Engineer: What surface does this nanobody cover on its target, a Helicobacter shikimate kinase?
The target sequence: MKNIVLIGFMGSGKTTIGAHLAKYTGSYLIDTDMLIATQNSQSIKSIFENYGEEYFRKLEAHFIEWAQKSIQNAIIATGGGMPIYNQVKNMGKVFYLKIDFEAIQKRLTQAELASRPLFSNVQKTYELYKCRQDLYAQSADIVIEANQPIDKIVLEILKHTL
The starting binder: EVQLVESGGGLVQPGGSLRLSCAASGFPISLYEMAWFRQAPGKEREGVSGISAGGSSTYYADSVKGRFTISSDNAKNTVYLQMNSLRPEDTAVYYCARDDFYIDSDGGTVNTYYWGKGTLVTVSS

This is the structural model for those sequences.
Amino acid sequence: MKNIVLIGFMGSGKTTIGAHLAKYTGSYLIDTDMLIATQNSQSIKSIFENYGEEYFRKLEAHFIEWAQKSIQNAIIATGGGMPIYNQVKNMGKVFYLKIDFEAIQKRLTQAELASRPLFSNVQKTYELYKCRQDLYAQSADIVIEANQPIDKIVLEILKHTL
Amino acid sequence: EVQLVESGGGLVQPGGSLRLSCAASGFPISLYEMAWFRQAPGKEREGVSGISAGGSSTYYADSVKGRFTISSDNAKNTVYLQMNSLRPEDTAVYYCARDDFYIDSDGGTVNTYYWGKGTLVTVSS
Repeated sequence: MKNIVLIGFMGSGKTTIGAHLAKYTGSYLIDTDMLIATQNSQSIKSIFENYGEEYFRKLEAHFIEWAQKSIQNAIIATGGGMPIYNQVKNMGKVFYLKIDFEAIQKRLTQAELASRPLFSNVQKTYELYKCRQDLYAQSADIVIEANQPIDKIVLEILKHTL
Repeated sequence: EVQLVESGGGLVQPGGSLRLSCAASGFPISLYEMAWFRQAPGKEREGVSGISAGGSSTYYADSVKGRFTISSDNAKNTVYLQMNSLRPEDTAVYYCARDDFYIDSDGGTVNTYYWGKGTLVTVSS
């Protein structure tokens, strides 16, 4: 079977929905951010701070190249930037988990709300959300409304894989 | 390779105008917040203006509001800063910057900048 690839903005439930999909299908979840962080023995934040964004995007590109050649029958939960900078359809059938910005806003930490950039972190997140919505849709085979109970989302995805 | 190359600096009289350009290569400017910073002699680098990813929102420091205008041209992959009614206190090296913004799964954010080389603006009679 093709891999099931989950894309969407952070906070869309990719890992949680992916875990349920893996249980239903008897398959395994690969969370790309978690795998990259583990293999580099540091958080994604630390990777950005120590090596910069281009280095992190190279790690993501390497994962995609490896995955398209080496894995099948898996659930892949991608980092939010992976489909923006790369061709994620190379890895399998792509499902866009679409959510409202309000859900994303709730996940911002208190320390990050006290930003010093030209725009606040809430505003930066909102602008990035707007900028990326069309790109996610263009990168996907199927768009899934993620403002539903997890069971309904899982069944909708499975309907398109059988 | 990512590059930011500023141009358009120079010497201008008070009340004059300059237009700065920041030619970007190695990435599409439409995916990033782009900004202008400046650093006067003996001072810390300060934010001047910013334009959001996608280009829908702009920001200006209070000291330049009404005098400076940021814009972008995605086809040329270039950010501009139109500087009007220039004052001696606007004298600085002006830097183009790309905001490398990341939000992790816990809602933590990373705010780092990729800096251009800078272009000198001197406002003097």

Analyst: It spans helices and loops, including an acidic patch and exposed hydrophobic side chains. Structures and outcomes here are all computed, and none has been confirmed by experiment. Numbering is sequential along each chain, with no antibody scheme. Each trial alters the binder and is compared with the reference, the best design so far.

Engineer: First is G50W/G108D. Gly50 in CDR2 grazes target Leu118 and Phe119, and Gly108 in CDR3 grazes target Thr109 and Glu112.

Analyst: The calculation strongly disfavors it and finds no convincing pose. Either glycine may lack room for a side chain.

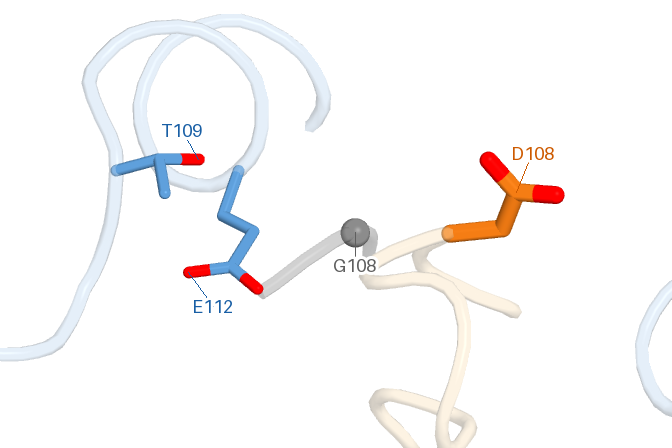
G108D near target Thr109 and Glu112, with the old side chain gray, the new orange and the target blue. Dashes in these pictures mark polar contacts in a single prediction; the text goes by what most predictions agree on, which may be fewer bonds.

Engineer: What about D100S/T112K in CDR3? Asp100 sits by target Glu53 and Glu54, while Thr112 has no lasting contact.

Analyst: The predicted effect is positive, making this the reference. Ser100 packs against target Phe48 and hydrogen-bonds to Glu53, and Lys112 bonds to the target's Glu49 backbone. Removing negative charge and adding positive charge probably suits this acidic patch, though either change could be responsible.

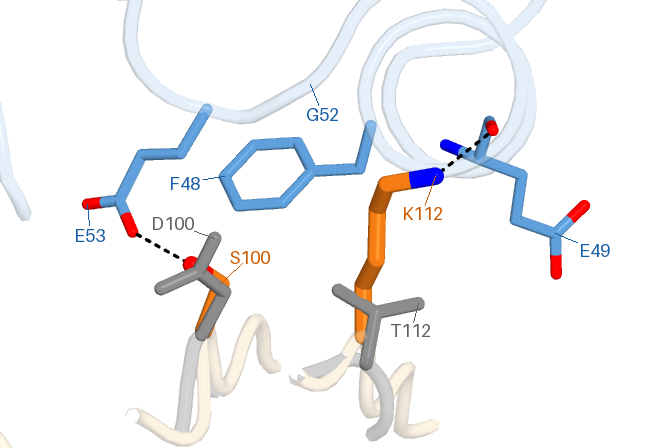
D100S/T112K with target Phe48, Glu49 and Glu53.

Engineer: And S52N/S56Y/S100M? Both CDR2 serines hydrogen-bond to target Glu127, Ser56 also to Lys130, and Ser100 meets Phe48 and Glu53.

Analyst: It underperforms badly in silico, without a reliable pose. Larger side chains may not fit where these small hydroxyls do.

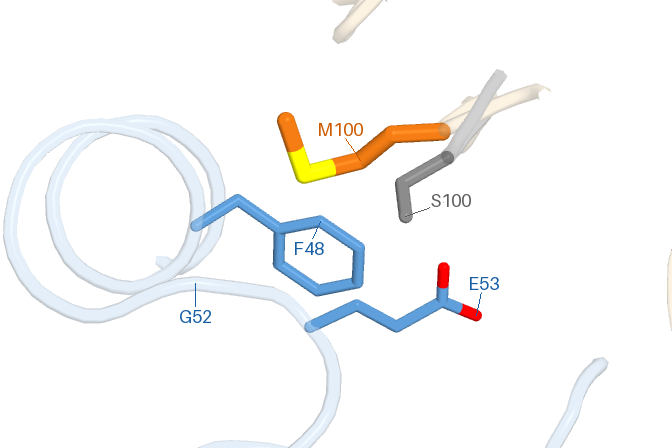
S100M with target Phe48 and Glu53.

Engineer: Next, E33I/T109N/V110N. Glu33 in CDR1 forms a salt bridge with target Lys124, Thr109 bonds to target Asn121, and Val110 rests against target Lys45.

Analyst: This is expected to hurt greatly, and no credible complex emerges. Isoleucine cannot keep the salt bridge, which is one possible cause.

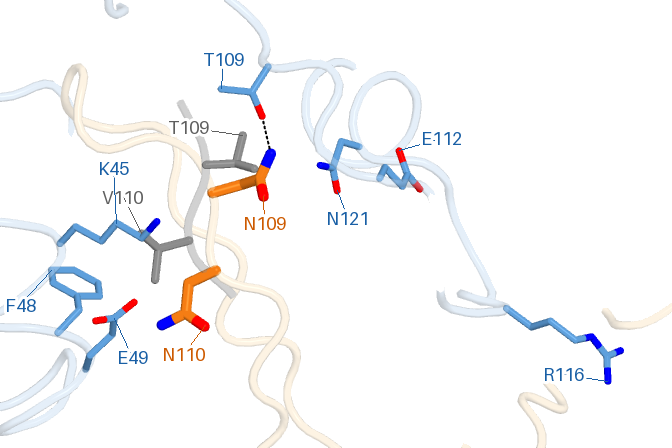
T109N/V110N with target Lys45, Glu49 and Asn121.

Engineer: How does S30R/F101Y/T109N fare? Ser30 brushes target Cys131, Phe101 lies against target Lys124, and Thr109 bonds to target Asn121.

Analyst: It is favored by the calculation and becomes the reference. Tyr101 keeps the packing and hydrogen-bonds to target Thr125 and the Asn121 backbone. Arg30 and Asn109 make only glancing contact, so the added hydroxyl is the likeliest contributor. T109N evidently can be tolerated.

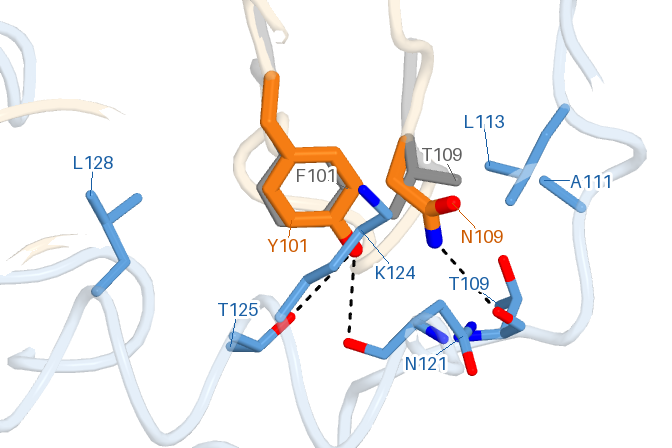
F101Y/T109N with target Asn121, Lys124 and Thr125.

Engineer: Consider A53S/D106R. Ala53 packs against target Cys131, and Asp106 skims target Arg107 and Thr109.

Analyst: The predicted effect is negative. Arg106 reaches target Met34, but Ser53 sits loosely and binder Ile103 leaves target Phe9 and Thr125. Lost nonpolar packing may be the cost.

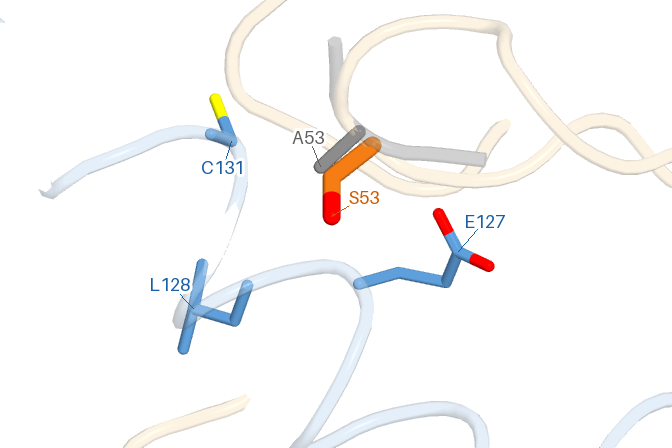
A53S with target Glu127, Leu128 and Cys131.

Engineer: What of S57T/G107D? Ser57 bonds to target Glu127, and Gly107 pairs backbone to backbone with target Thr109.

Analyst: The calculation heavily disfavors it. Thr57 retains its bond, whereas Asp107 loses the pairing. That points toward position 107, where glycine may permit a backbone shape other residues resist.

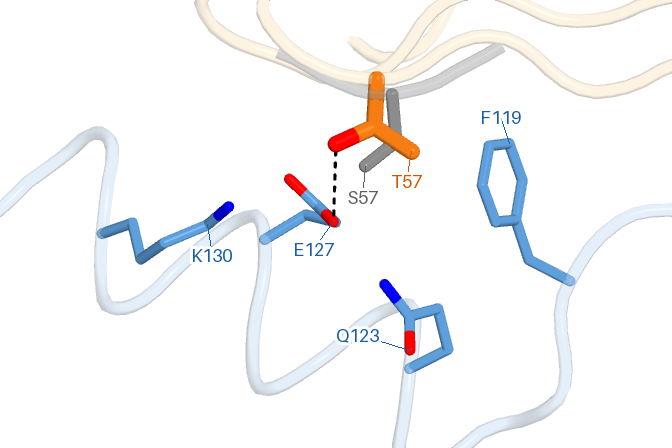
S57T with target Gln123 and Glu127.

Engineer: Then G50I/G107A, replacing the glycine near target Leu118 and Phe119 and the one paired with target Thr109?

Analyst: It underperforms by a wide margin in silico. Ile50 gains packing against both hydrophobic residues, but Ala107 has no stable contact. Even a methyl group may disrupt the pairing, although Ile50 could share the blame.

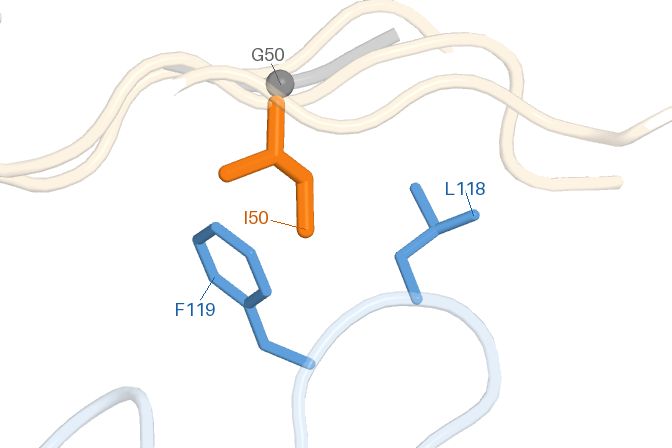
G50I with target Leu118 and Phe119.

Engineer: Now S57I/Y102R. Ser57 bonds to target Glu127, and Tyr102 nestles against target Ile44 and Phe48.

Analyst: The predicted effect is sharply negative, with no trustworthy pose. Isoleucine cannot supply that hydrogen bond, and arginine probably suits the hydrophobic pair poorly.

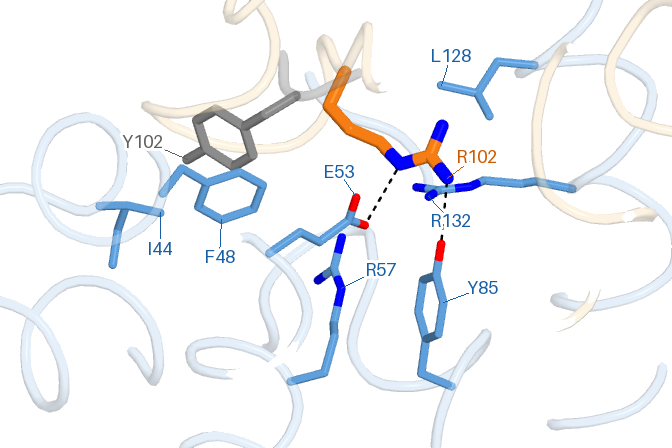
Y102R with target Ile44 and Phe48.

Engineer: And S56K/N109E? Ser56 bonds to target Glu127 and Lys130, while Asn109 lightly touches target Ala111, Leu113 and Asn121.

Analyst: These changes are expected to hurt considerably. Glu109 bonds to target Asn121, but Lys56 finds no lasting partner, and binder Glu33 loses its salt bridge. Lysine may be too long here, or repelled by target Lys130.

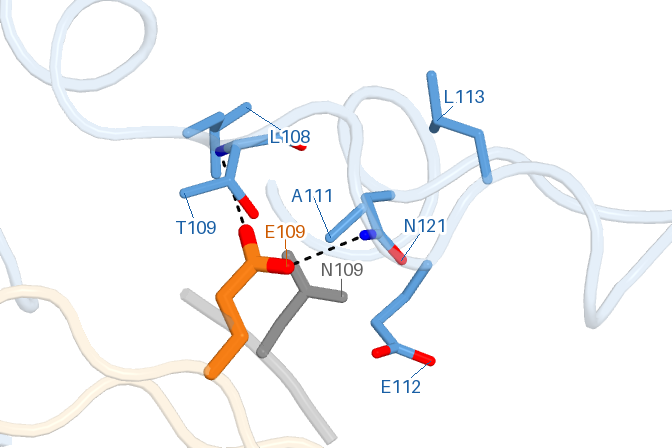
N109E with target Ala111, Leu113 and Asn121.

Engineer: What happens with Y102Q/G107Y? The old residues contact the target's Ile44 and Phe48, and its Thr109 backbone, respectively.

Analyst: The pair is strongly disfavored by the calculation. Gln102 bonds to target Glu53 and Arg57, and Tyr107 moves to target Asp31, Asp33 and Met34. CDR3 seems to settle differently, with its new contacts failing to repay those lost.

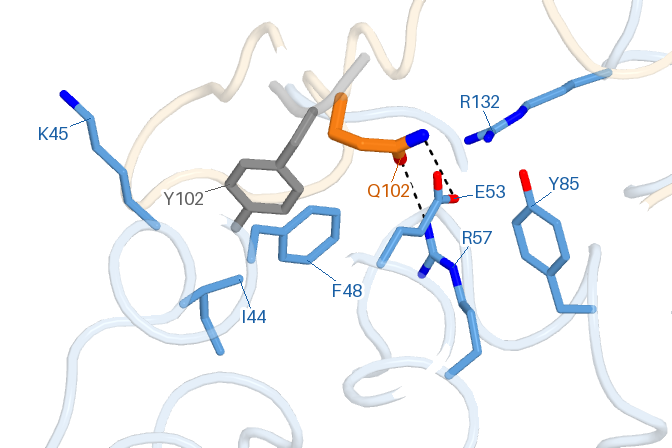
Y102Q with target Ile44, Phe48, Glu53 and Arg57.

Engineer: Take A53Y/D99E/Y102G. Ala53 touches target Cys131, Asp99 forms a salt bridge with target Lys124, and Tyr102 covers target Ile44 and Phe48.

Analyst: It underperforms severely in silico, and the pose is uncertain. Crowding at 53 and removal of the ring at 102 are both plausible causes.

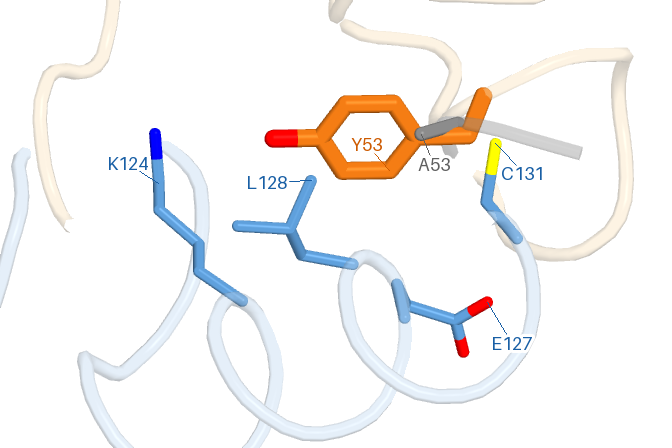
A53Y with target Glu127, Leu128 and Cys131.

Engineer: How about Y32N/E33D/S57D? Tyr32 packs and bonds with target Glu53 and Tyr85, Glu33 pairs with target Lys124, and Ser57 bonds to target Glu127.

Analyst: A large negative effect is predicted, with no dependable pose. The shorter CDR1 side chains may miss their partners, and Asp57 would face a like charge.

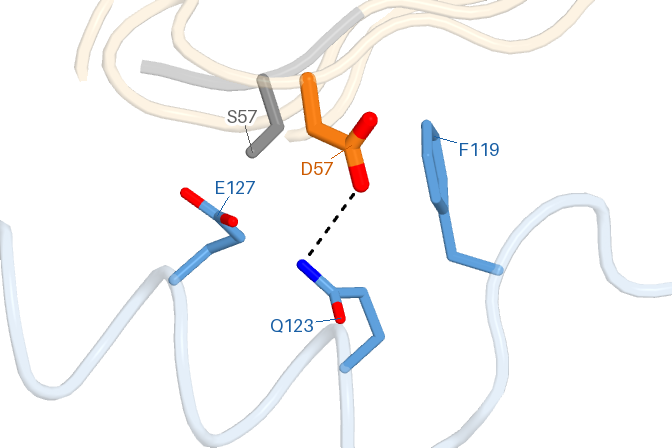
S57D with target Phe119, Gln123 and Glu127.

Engineer: Next comes S57K/D99E/Y101F. Ser57 bonds to target Glu127, Asp99 pairs with target Lys124, and Tyr101 bonds to target Asn121 and Thr125.

Analyst: This is expected to hurt. Lys57 and Phe101 pack without those hydrogen bonds. Glu99 keeps the salt bridge to target Lys124, but binder Glu33 loses its own, perhaps displaced by the longer acid.

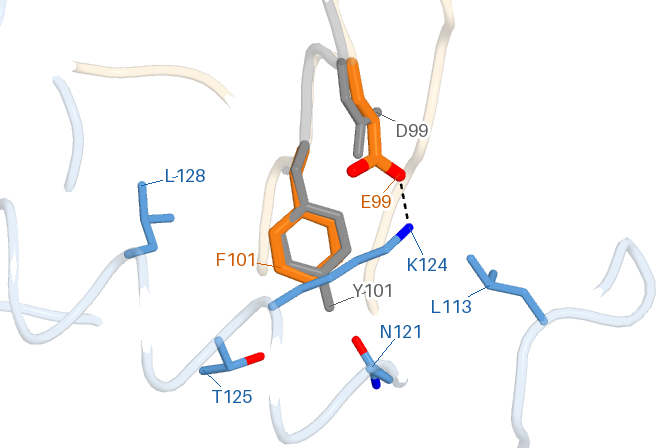
Y101F/D99E with target Asn121, Lys124 and Thr125.

Engineer: And L31Q/S52L/Y101F? Leu31 lies against target Ile84 and Tyr85, Ser52 bonds to target Glu127, and Tyr101 to target Asn121 and Thr125.

Analyst: The calculation strongly disfavors it and cannot place the binder with confidence. Phe101 appears in other well-defined complexes, so suspicion falls more on polar Gln31 or bulky Leu52.

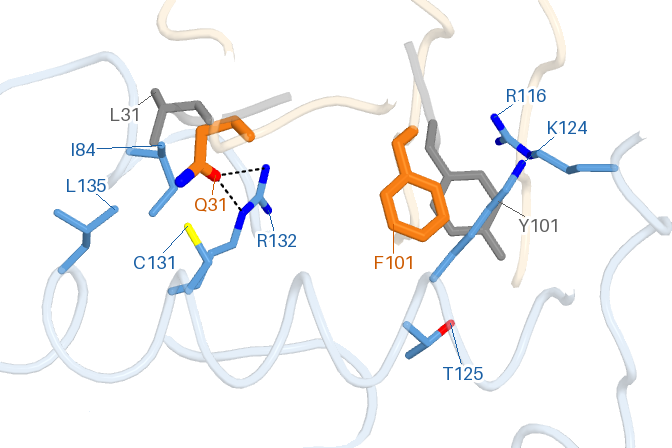
Y101F/L31Q with target Ile84, Lys124 and Thr125.

Engineer: What about I103V/S105E/N111S in CDR3? Ile103 packs against target Phe9, Met10 and Thr125, Ser105's backbone bonds to target Arg107, and Asn111 brushes target Leu113 and Ala114.

Analyst: It outperforms the reference in silico and replaces it. Val103 still meets target Phe9 and Met10, and Ser111 packs against target Leu113. Glu105 keeps the backbone bond, packs against target Met10 and bonds to the Gly11 backbone. Backbone amides in such a loop can accommodate a carboxylate, which may help, but no change is tested alone.

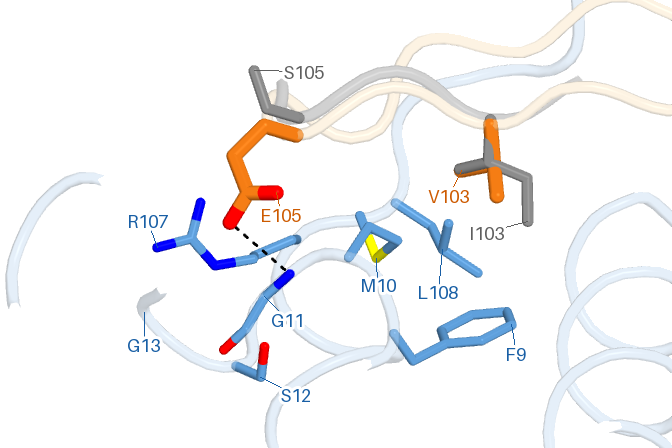
I103V/S105E with target Phe9, Met10, Gly11 and Arg107.

Engineer: Then S52N/D99K, where Ser52 bonds to target Glu127 and Asp99 pairs with target Lys124?

Analyst: The predicted effect is steeply negative, and no clear pose results. Lys99 would face another lysine. Every trial replacing Ser52 also loses the pose, suggesting little room there.

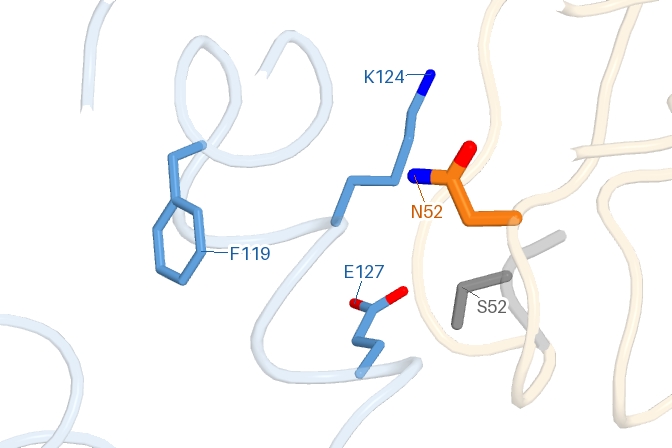
S52N with target Phe119, Lys124 and Glu127.

Engineer: And S57N/R98M? Ser57 bonds to target Gln123 and Glu127, and Arg98 forms salt bridges with target Glu53 and Glu54.

Analyst: It is disfavored by the calculation. Asn57 only grazes its neighbors, Met98 has no lasting contact, and binder Ser100 loses packing. Losing the positive charge at the acidic patch probably contributes.

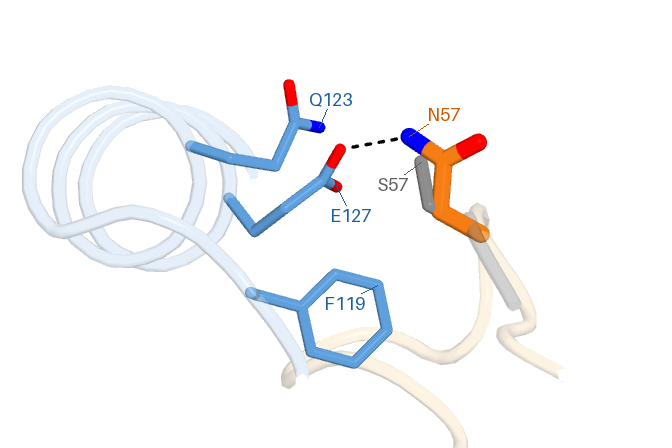
S57N with target Phe119, Gln123 and Glu127.

Engineer: Which design is best overall?

Analyst: The one carrying S30R/D100S/F101Y/I103V/S105E/T109N/N111S/T112K. It far outperforms the start in silico, with a confidently modelled interface.
Its sequence: EVQLVESGGGLVQPGGSLRLSCAASGFPIRLYEMAWFRQAPGKEREGVSGISAGGSSTYYADSVKGRFTISSDNAKNTVYLQMNSLRPEDTAVYYCARDSYYVDEDGGNVSKYYWGKGTLVTVSS

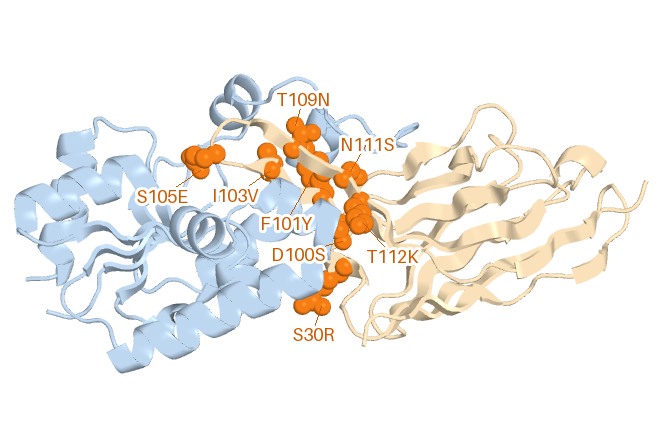
The final complex, target pale blue and binder pale orange, with side chains that differ from the start as orange spheres.

Engineer: So what does this target want from a binder?

Analyst: The predictions favor Arg98, a neutral Ser100 and Lys112 facing the target's Glu49, Glu53 and Glu54, with acidic Glu33 and Asp99 around target Lys124. They favor small hydroxyls at binder positions 52, 56 and 57 beside target Glu127, Tyr101 bonding to target Asn121 and Thr125, and Glu105 reaching the target's Gly11 backbone.

For packing, they favor Leu31 and Tyr32 by target Tyr85, Ala53 against target Cys131, Tyr102 against target Ile44 and Phe48, and Val103 against target Phe9 and Met10.

They argue against replacing binder Gly107, adding bulk at Gly50 or Ser52, removing the ring at 102, or placing like charges together. Because the changes come in groups, each of these preferences remains an inference.